Scientist: What surface does this minibinder cover on its target, an SCP2 domain-containing protein?

Target: MSGNYEYLSQEWMDAVISRVRDSLTAEEMKHVSSSMVNIVENCPDGKRRYMYFRFENGLLEEALVGTDDDEVASKNPEFRIIGDYDTFAKISKAELGARSALMRNRIKLKGNMVKALRLSSVVDKLNKIIAQVPTDY

Starting binder: SRAELQALENEEFEIIVDLSYELPDELVVRLMNLVKALYRILDKGQPEKYQKIKEEAQEIVEKAKGNKEAVRLLEKYKKVMDKIKNLVLEMQAQ

Backbone model:
């Protein structure tokens, strides 16, 4: 087709994982140990999807995509970020900052708000790498 | 002027992060809720709702008065937010 990865597909996530591990050092990620799930509502096919990331000491330890709500619950992520597909697409393209999306009520955050504020630069670095993956939205 | 709005929003966020180190966590959460409410008012054009926001802002300022750095940051925040408000209103008038 286009030679791009489909957004939120397994192949897309595999490309994201590879690029994050090649591009981001533990120091750049502030040696963070935390986990988050983005819960993406209103995808074009009418389904809800998630993307999950877990970092240990600044290194990406686990990441996955899926539609299984029970799998998300079993991961017990420290942060849940909820928003619609169009909002997450803009964030993943680096057209909208995640911090701006939160302040302007385009996404909801569940988890410790103060810790999330202090970790926001780490999330921005992750999203900048995601934006480098050639993607069909 | 989209670039100008982005730069102001980045400055706003940096001030909020700095405040998170100066204020008790519960006051930071209150500040965040206030900021999100201000953006709802701006985005929907509902100036009649500013009075309650103003009251809550005064409570945050009063509780912060014992910390000179927090007071300085709140004053800086207000100046940046006033610029954001004016710019958003100008962009909406197009």
């Amino acid at each position: 087709m286009s030679g791009n990865y489909e957004y939120l597909s397994q192949e897309w996530m595999d490309a994201v994982i590879s690029r994050v591990r090649d591009s981001l050092t533990a120091e750049e990620m502030k040696h963070v140990s935390s986990s988050m799930v983005n819960i993406v509502e209103n995808c074009p096919d009418g389904k809800r999807r998630y993307m999950y990331f877990r970092f240990e000491n600044g290194l990406l330890e686990e990441a996955l995509v899926g539609t299984d709500d029970d799998e998300v619950a079993s991961k017990n992520p420290e942060f849940r970020i909820i928003g619609d597909y169009d909002t997450f697409a803009k964030i993943s393209k680096a057209e909208l900052g995640a911090r701006s999306a939160l302040m302007r009520n385009r996404i909801k955050l569940k988890g410790n708000m103060v810790k999330a504020l202090r970790l926001s630069s780490v999330v921005d670095k992750l999203n900048k790498i995601i934006a480098q993956v050639p993607t069909d939205y | 002027s989209r670039a100008e709005l982005q730069a102001l929003e980045n400055e706003e966020f940096e001030i909020i992060v700095d405040l998170s180190y100066e204020l008790p966590d519960e006051l930071v959460v209150r500040l965040m809720n206030l900021v999100k409410a201000l953006y709802r008012i701006l985005d929907k054009g509902q100036p009649e709702k500013y009075q309650k926001i103003k009251e809550e802002a005064q409570e945050i300022v009063e509780k912060a008065k014992g910390n000179k750095e927090a007071v300085r940051l709140l004053e800086k925040y207000k100046k940046v937010m006033d610029k954001i408000k004016n710019l958003v209103l100008e962009m909406q008038a197009q």

Colleague: A mostly helical patch, with hydrophobic M103, M113, V114 and L117 among positively charged R99, R104 and R118. Here, residues numbered above 94 are the target's and the rest the binder's. All structures and outcomes are computed, with no experiment behind them. Each trial mutates the best design so far, the template, which changes only when a variant outranks it.

Scientist: In binder helix 1, E9 hydrogen-bonds to target S100 and salt-bridges R104. Would you keep E9->D or drop it?

Colleague: Either way; predicted binding hardly shifts. The shorter acid still pairs with R104, which may suffice, although the S100 bond and binder D43's bridge to R104 disappear.

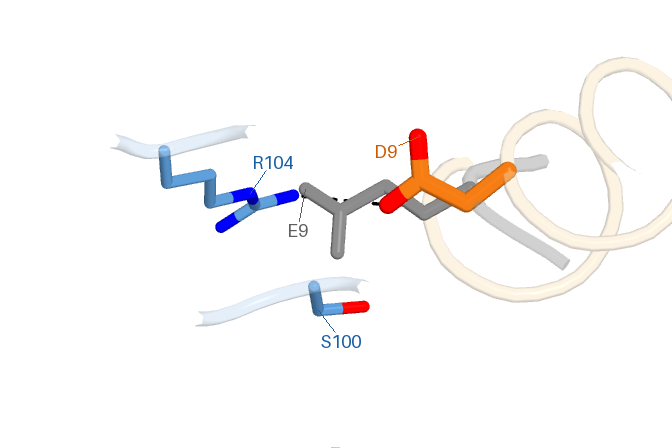
E9->D near target S100 and R104, with the old side chain gray, the new one orange and target residues blue. These views use one predicted model apiece and draw its polar contacts as dashes; the text follows the consensus of the predictions, so the two can differ.

Scientist: S20, in helix 1, hydrogen-bonds to target R118 through backbone and side chain. Does the S20->Y variant bind less or more avidly?

Colleague: Far less avidly, by prediction. No reliable binding arrangement emerges; perhaps the ring cannot fit where serine does.

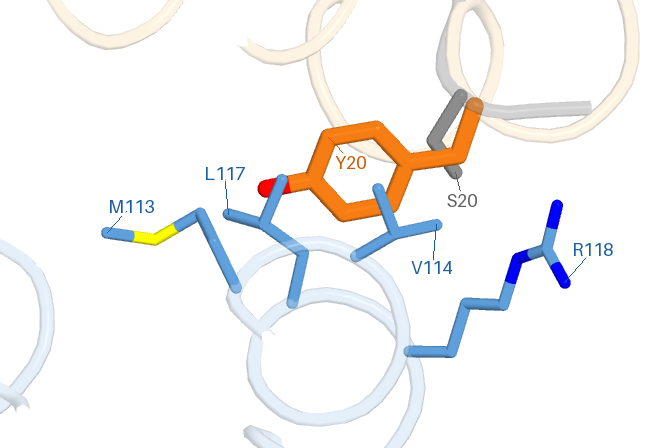
S20->Y laid onto the template's pose, near target M113, V114, L117 and R118.

Scientist: F13, in helix 1, rests against target R99, M103, L117 and S120. Would F13->V strengthen the grip?

Colleague: No, modelled binding stays roughly level. Valine reaches only R99 and M103, and E9 loses its S100 bond. Partial hydrophobic coverage seems adequate.

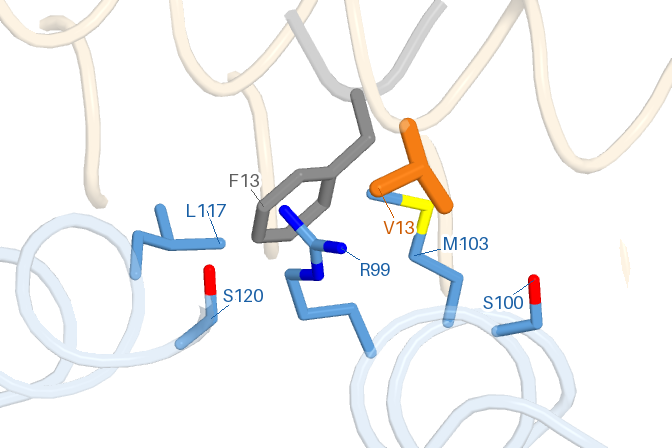
F13->V with target R99, S100, M103, L117 and S120.

Scientist: M32, in helix 2, touches target M113 and L117. Should M32->G be avoided?

Colleague: Not necessarily; it is predicted to be neutral. Glycine only grazes M103 and M113, F13 trades L117 and S120 for S100, and Y39 leaves M103. Methionine's bulk appears dispensable.

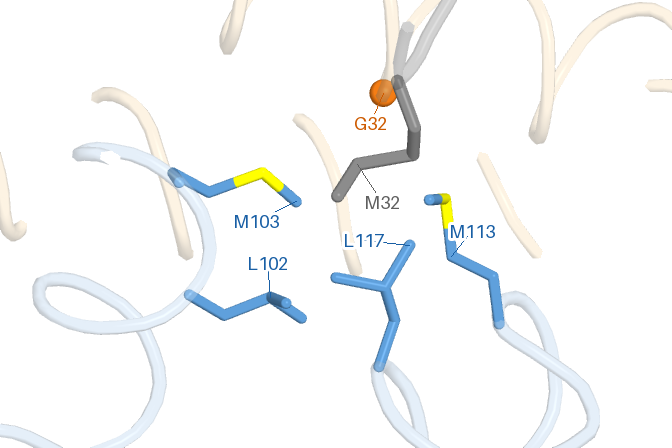
M32->G beside target L102, M103, M113 and L117.

Scientist: F13->G removes the ring lying against R99, M103, L117 and S120, while R40->K replaces a helix 2 residue hydrogen-bonded to target N105. Briefly, their effect on binding?

Colleague: A large predicted loss. Glycine has no lasting contact, lysine merely touches N105, and the binder shifts. E9 loses both partners, I16 leaves L117, and binder R72 nears the like-charged R99, although E69 finds R118 and L73 finds M103. Either mutation could be responsible.

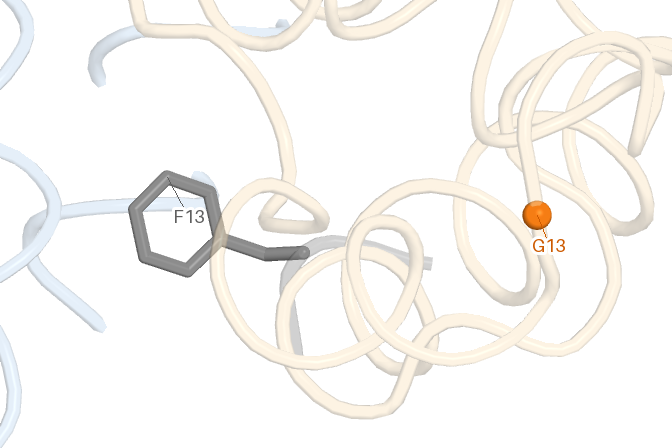
F13->G, with the old binder laid onto the new pose and no target residue close enough to draw.

Scientist: V28, in helix 2, sits against target V114. Keep V28->S or drop it?

Colleague: Either way; expected binding is similar. Serine just brushes V114, E9 loses its S100 bond, and F13 exchanges L117 and S120 for S100. Valine's contact probably contributes little.

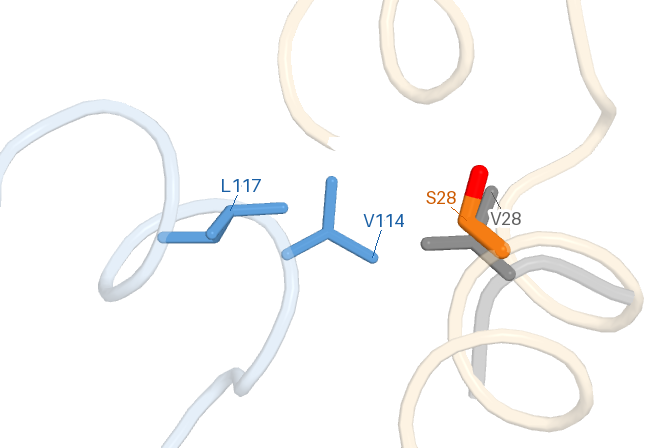
V28->S near target V114 and L117.

Scientist: In helix 2, M32 meets target M113 and L117, and Y39 meets M103 and R104. Is binding less or more avid with M32->Q and Y39->R?

Colleague: Much less avid, as modelled. Glutamine keeps methionine's partners, but R39 puts a positive charge beside R104. E9's S100 bond and K36's backbone bond to N105 also go. Repulsion is plausible, though a polar glutamine among hydrophobic residues could contribute.

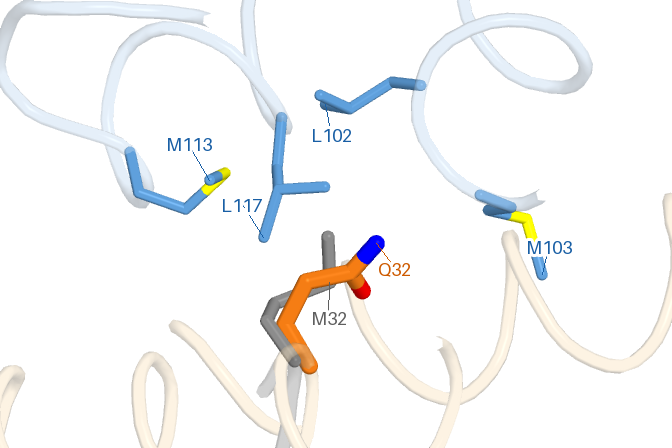
M32->Q near target L102, M103, M113 and L117.

Scientist: Back at the V114 contact, would V28->W tighten the grip?

Colleague: No, the predicted grip weakens greatly. Tryptophan reaches M113, V114 and L117, but F13 loses L117 and S120, and E9 its S100 bond. The serine variant tolerates those same losses, so crowding may be the better explanation.

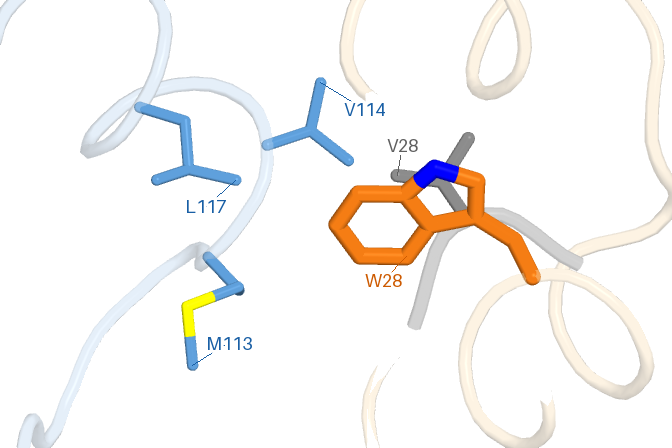
V28->W with target M113, V114 and L117.

Scientist: D25, in helix 2, also lies against target V114. Should D25->F be avoided?

Colleague: Yes, computed binding drops. The ring still meets V114, while E9 loses its S100 bond and F13 swaps L117 and S120 for S100. Those shifts also accompany the neutral V28->S, so the contacts leave this unexplained.

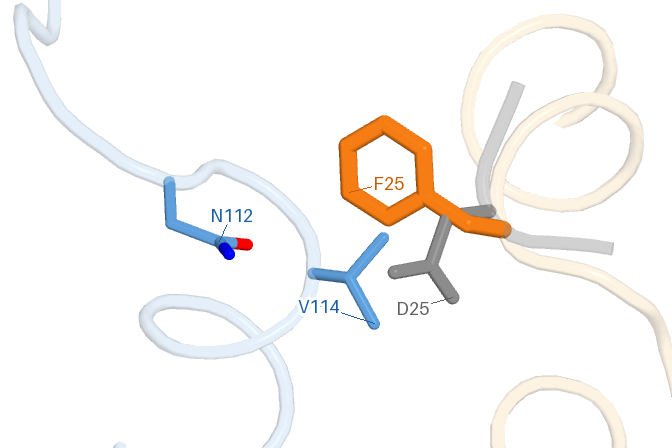
D25->F near target N112 and V114.

Scientist: E9 holds target S100 and R104, and S20 holds R118. In short, what do E9->W and S20->D do to binding?

Colleague: They impair it severely in the prediction, leaving no trustworthy placement. Losing the acid beside R104 or disturbing serine's hydrogen bonds could each matter.

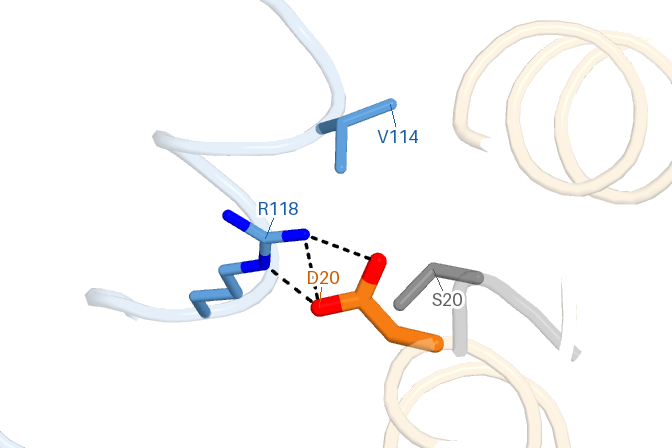
S20->D beside target V114 and R118.

Scientist: E9 and helix 2's D43 both salt-bridge target R104. Would you keep E9->L with D43->P?

Colleague: Drop it; predicted binding suffers. Leucine only skims S100, and proline makes no persistent contact. R104 loses both acidic partners, a likely cost, and proline may also disturb the helix.

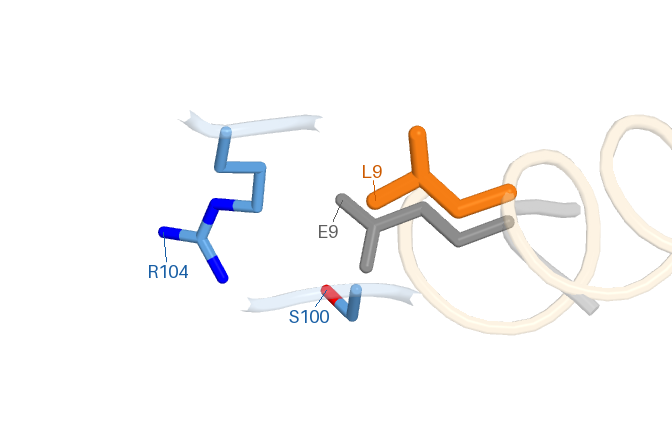
E9->L near target S100 and R104.

Scientist: S20->R and D43->L replace partners of target R118 and R104, respectively. Does that variant bind less or more avidly?

Colleague: Far less avidly, as computed, with no dependable bound structure. Arginine might repel R118, and leucine cannot form D43's salt bridge, but their effects aren't separable.

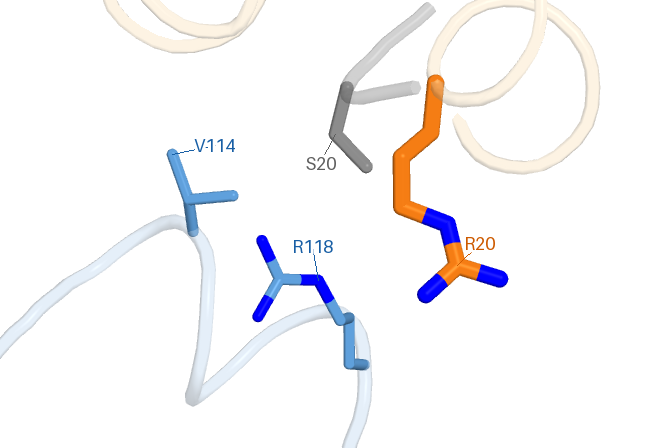
S20->R with target V114 and R118.

Scientist: V88, in helix 4, makes only glancing contact with target R104. Would V88->Y strengthen binding?

Colleague: No, it is expected to stay about the same. Tyrosine hydrogen-bonds to R104, while F13 gives up L117 and S120 for S100. The gains and losses may cancel.

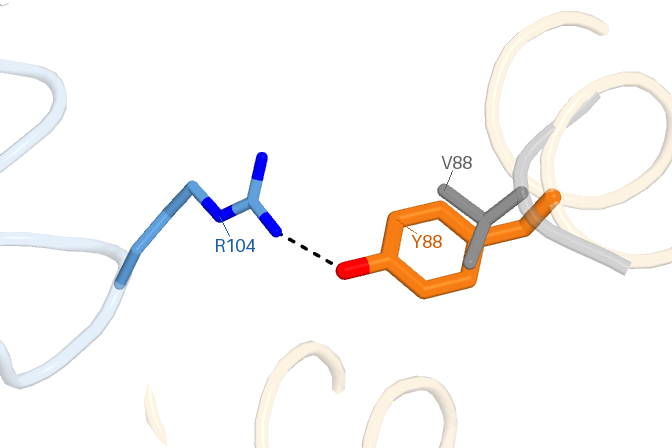
V88->Y near target R104.

Scientist: I16, in helix 1, touches target L117, while L87, in helix 4, has no regular target partner. Should I16->L with L87->E be avoided?

Colleague: Not necessarily; the pair is modelled as neutral. L16 still touches L117 and E87 finds no partner, so the interface seems undisturbed.

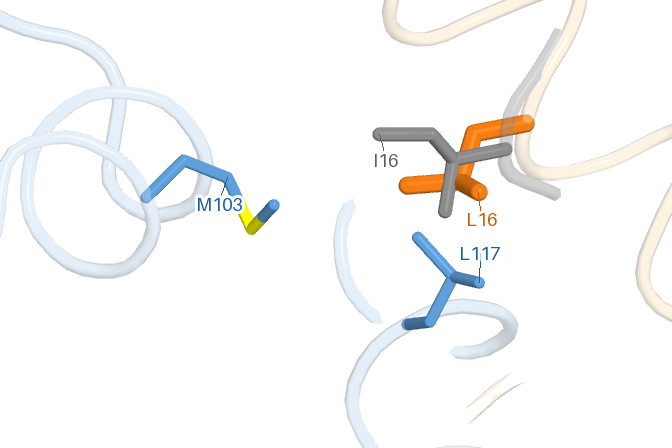
I16->L beside target M103 and L117.

Scientist: F13 contacts target R99, M103, L117 and S120; G66, in a loop, has no lasting target contact. Briefly, F13->W with G66->D?

Colleague: No appreciable effect on predicted binding. Tryptophan keeps those contacts and adds a hydrogen bond to S120, while D66 stays unengaged. The contacts don't show why the added bond brings no gain.

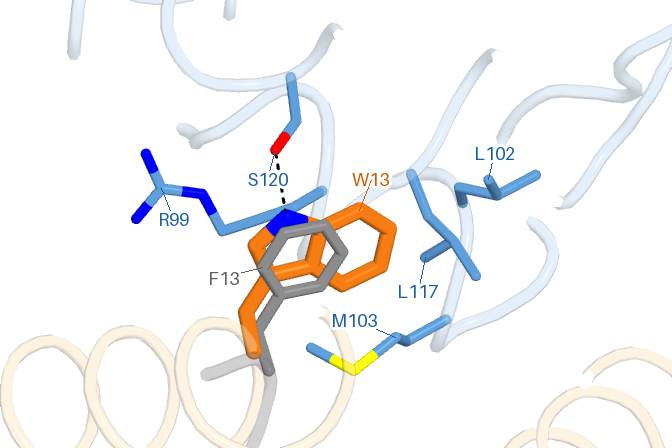
F13->W with target R99, L102, M103, L117 and S120.

Scientist: Now F13->W comes with R2->E, at a helix 1 position lacking any stable target contact. Keep or drop?

Colleague: Keep it; predicted binding improves, and both mutations enter the template. W13 covers phenylalanine's partners plus L102 and hydrogen-bonds to S120, and binder E12 now touches M103. E2 has no consistent contact, but reversing its charge may suit this arginine-rich surface. Since tryptophan with G66->D is neutral, the credit belongs to the pair.

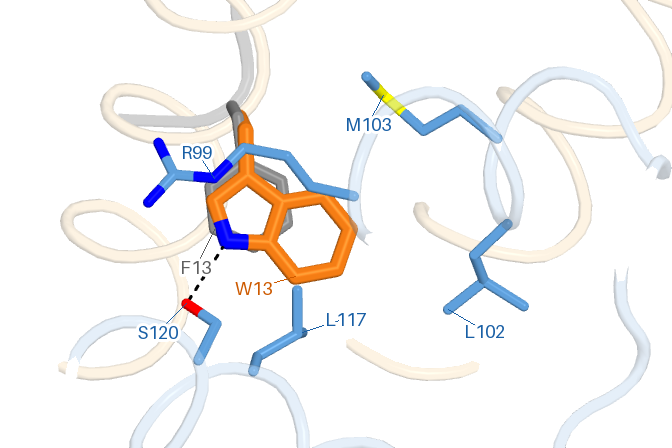
F13->W among target R99, L102, M103, L117 and S120.

Scientist: W13->D replaces that broadly contacting ring, and D25->I changes a neighbour of target V114. Less or more avid than the new template?

Colleague: Less avid, by prediction. D13 salt-bridges R99 but abandons the ring's other partners, and isoleucine scarcely reaches V114. E12's M103 contact and E14's bridge to R99 vanish, although K36 gains bonds to N105 and the L102 backbone. Lost hydrophobic coverage is a plausible cause, but isoleucine may share the blame.

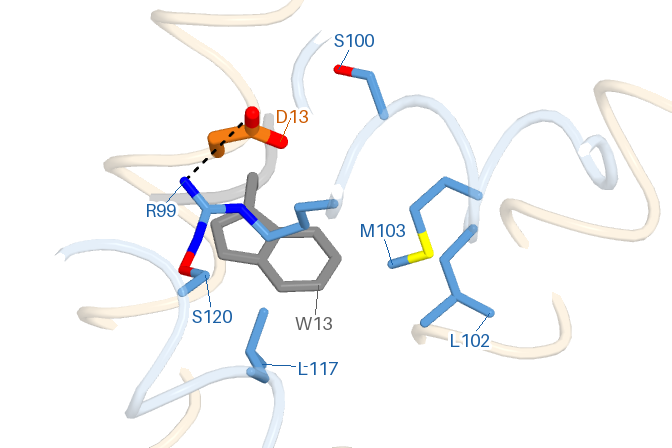
W13->D near target R99, S100, L102, M103, L117 and S120.

Scientist: At the same V114 contact, would D25->Y alone strengthen the grip?

Colleague: Yes, modelled binding strengthens, and Y25 joins the template. It still lies against V114, while W13 gains a hydrogen bond to the L117 backbone, E9 touches M103, and K36 rests against N105. Phenylalanine here is unfavorable in the earlier template, so a ring alone seems insufficient; the hydroxyl or the changed background may matter.

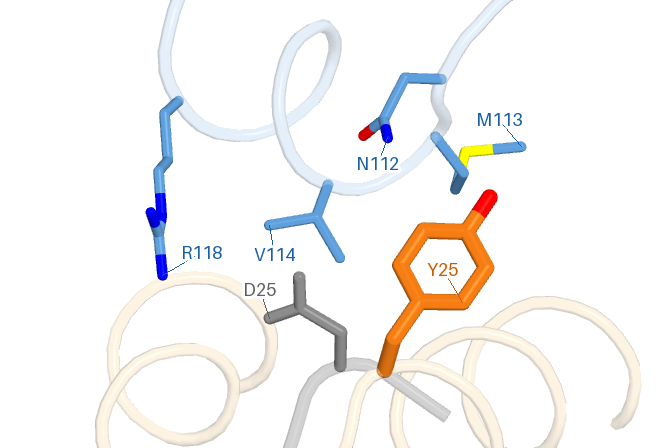
D25->Y with target N112, M113, V114 and R118.

Scientist: E9 now touches target M103 as well as bonding to S100 and R104. Should E9->D be avoided in this template?

Colleague: Not necessarily; it is again predicted to be neutral, so E9 stays. Aspartate preserves all those contacts, which probably explains the tie. New hydrogen bonds from N10 to R99 and from Y25 to the M113 backbone bring no evident advantage.

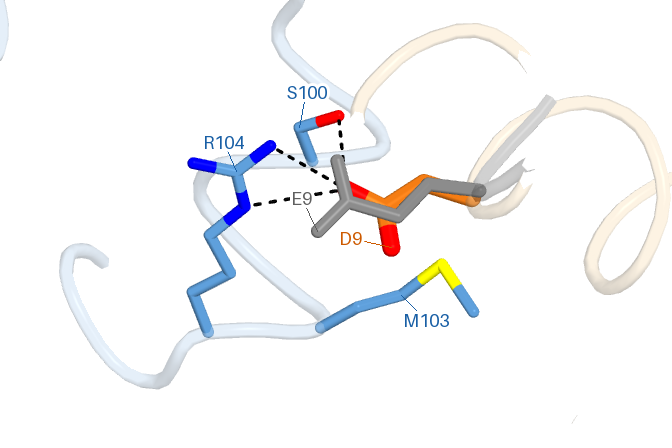
E9->D beside target S100, M103 and R104.

Scientist: Which design is best overall?

Colleague: The one carrying R2->E, F13->W and D25->Y. It ranks far above the start, with a confidently predicted interface.

Final binder: SEAELQALENEEWEIIVDLSYELPYELVVRLMNLVKALYRILDKGQPEKYQKIKEEAQEIVEKAKGNKEAVRLLEKYKKVMDKIKNLVLEMQAQ

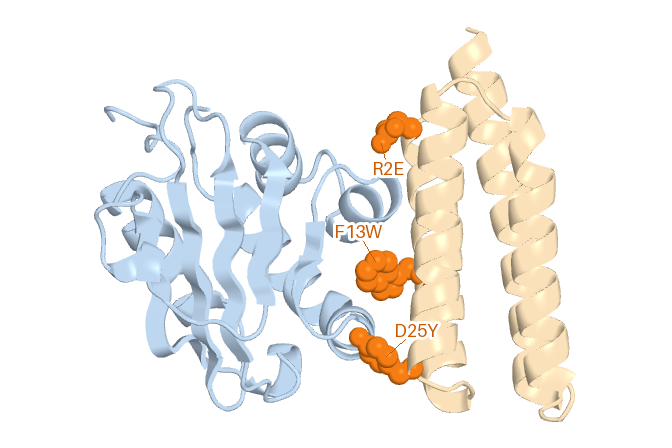
The final complex, with the target pale blue, the binder pale orange and side chains differing from the start as orange spheres.

Scientist: So what does this target want from a binder?

Colleague: The predictions favor hydrophobic coverage from helices 1 and 2, bordered by polar partners. A large aromatic at binder position 13 spans target L102, M103 and L117, though valine is tolerated. Tyrosine at 25 and a small residue at 28 suit V114, while I16 or leucine covers L117, and Y39 lies against M103 and R104. Acids complement the arginines: in the final design, E2 and E9 pair with R104, and E14 with R99. Serine at 20 bonds to R118, and every variant replacing it fares far worse.

The predictions argue against tryptophan at 28 and, in the starting background, phenylalanine at 25. Less certainly, because the evidence comes from paired mutations, they discourage glycine or aspartate at 13, a positive charge at 39, and stripping away the acids around R104.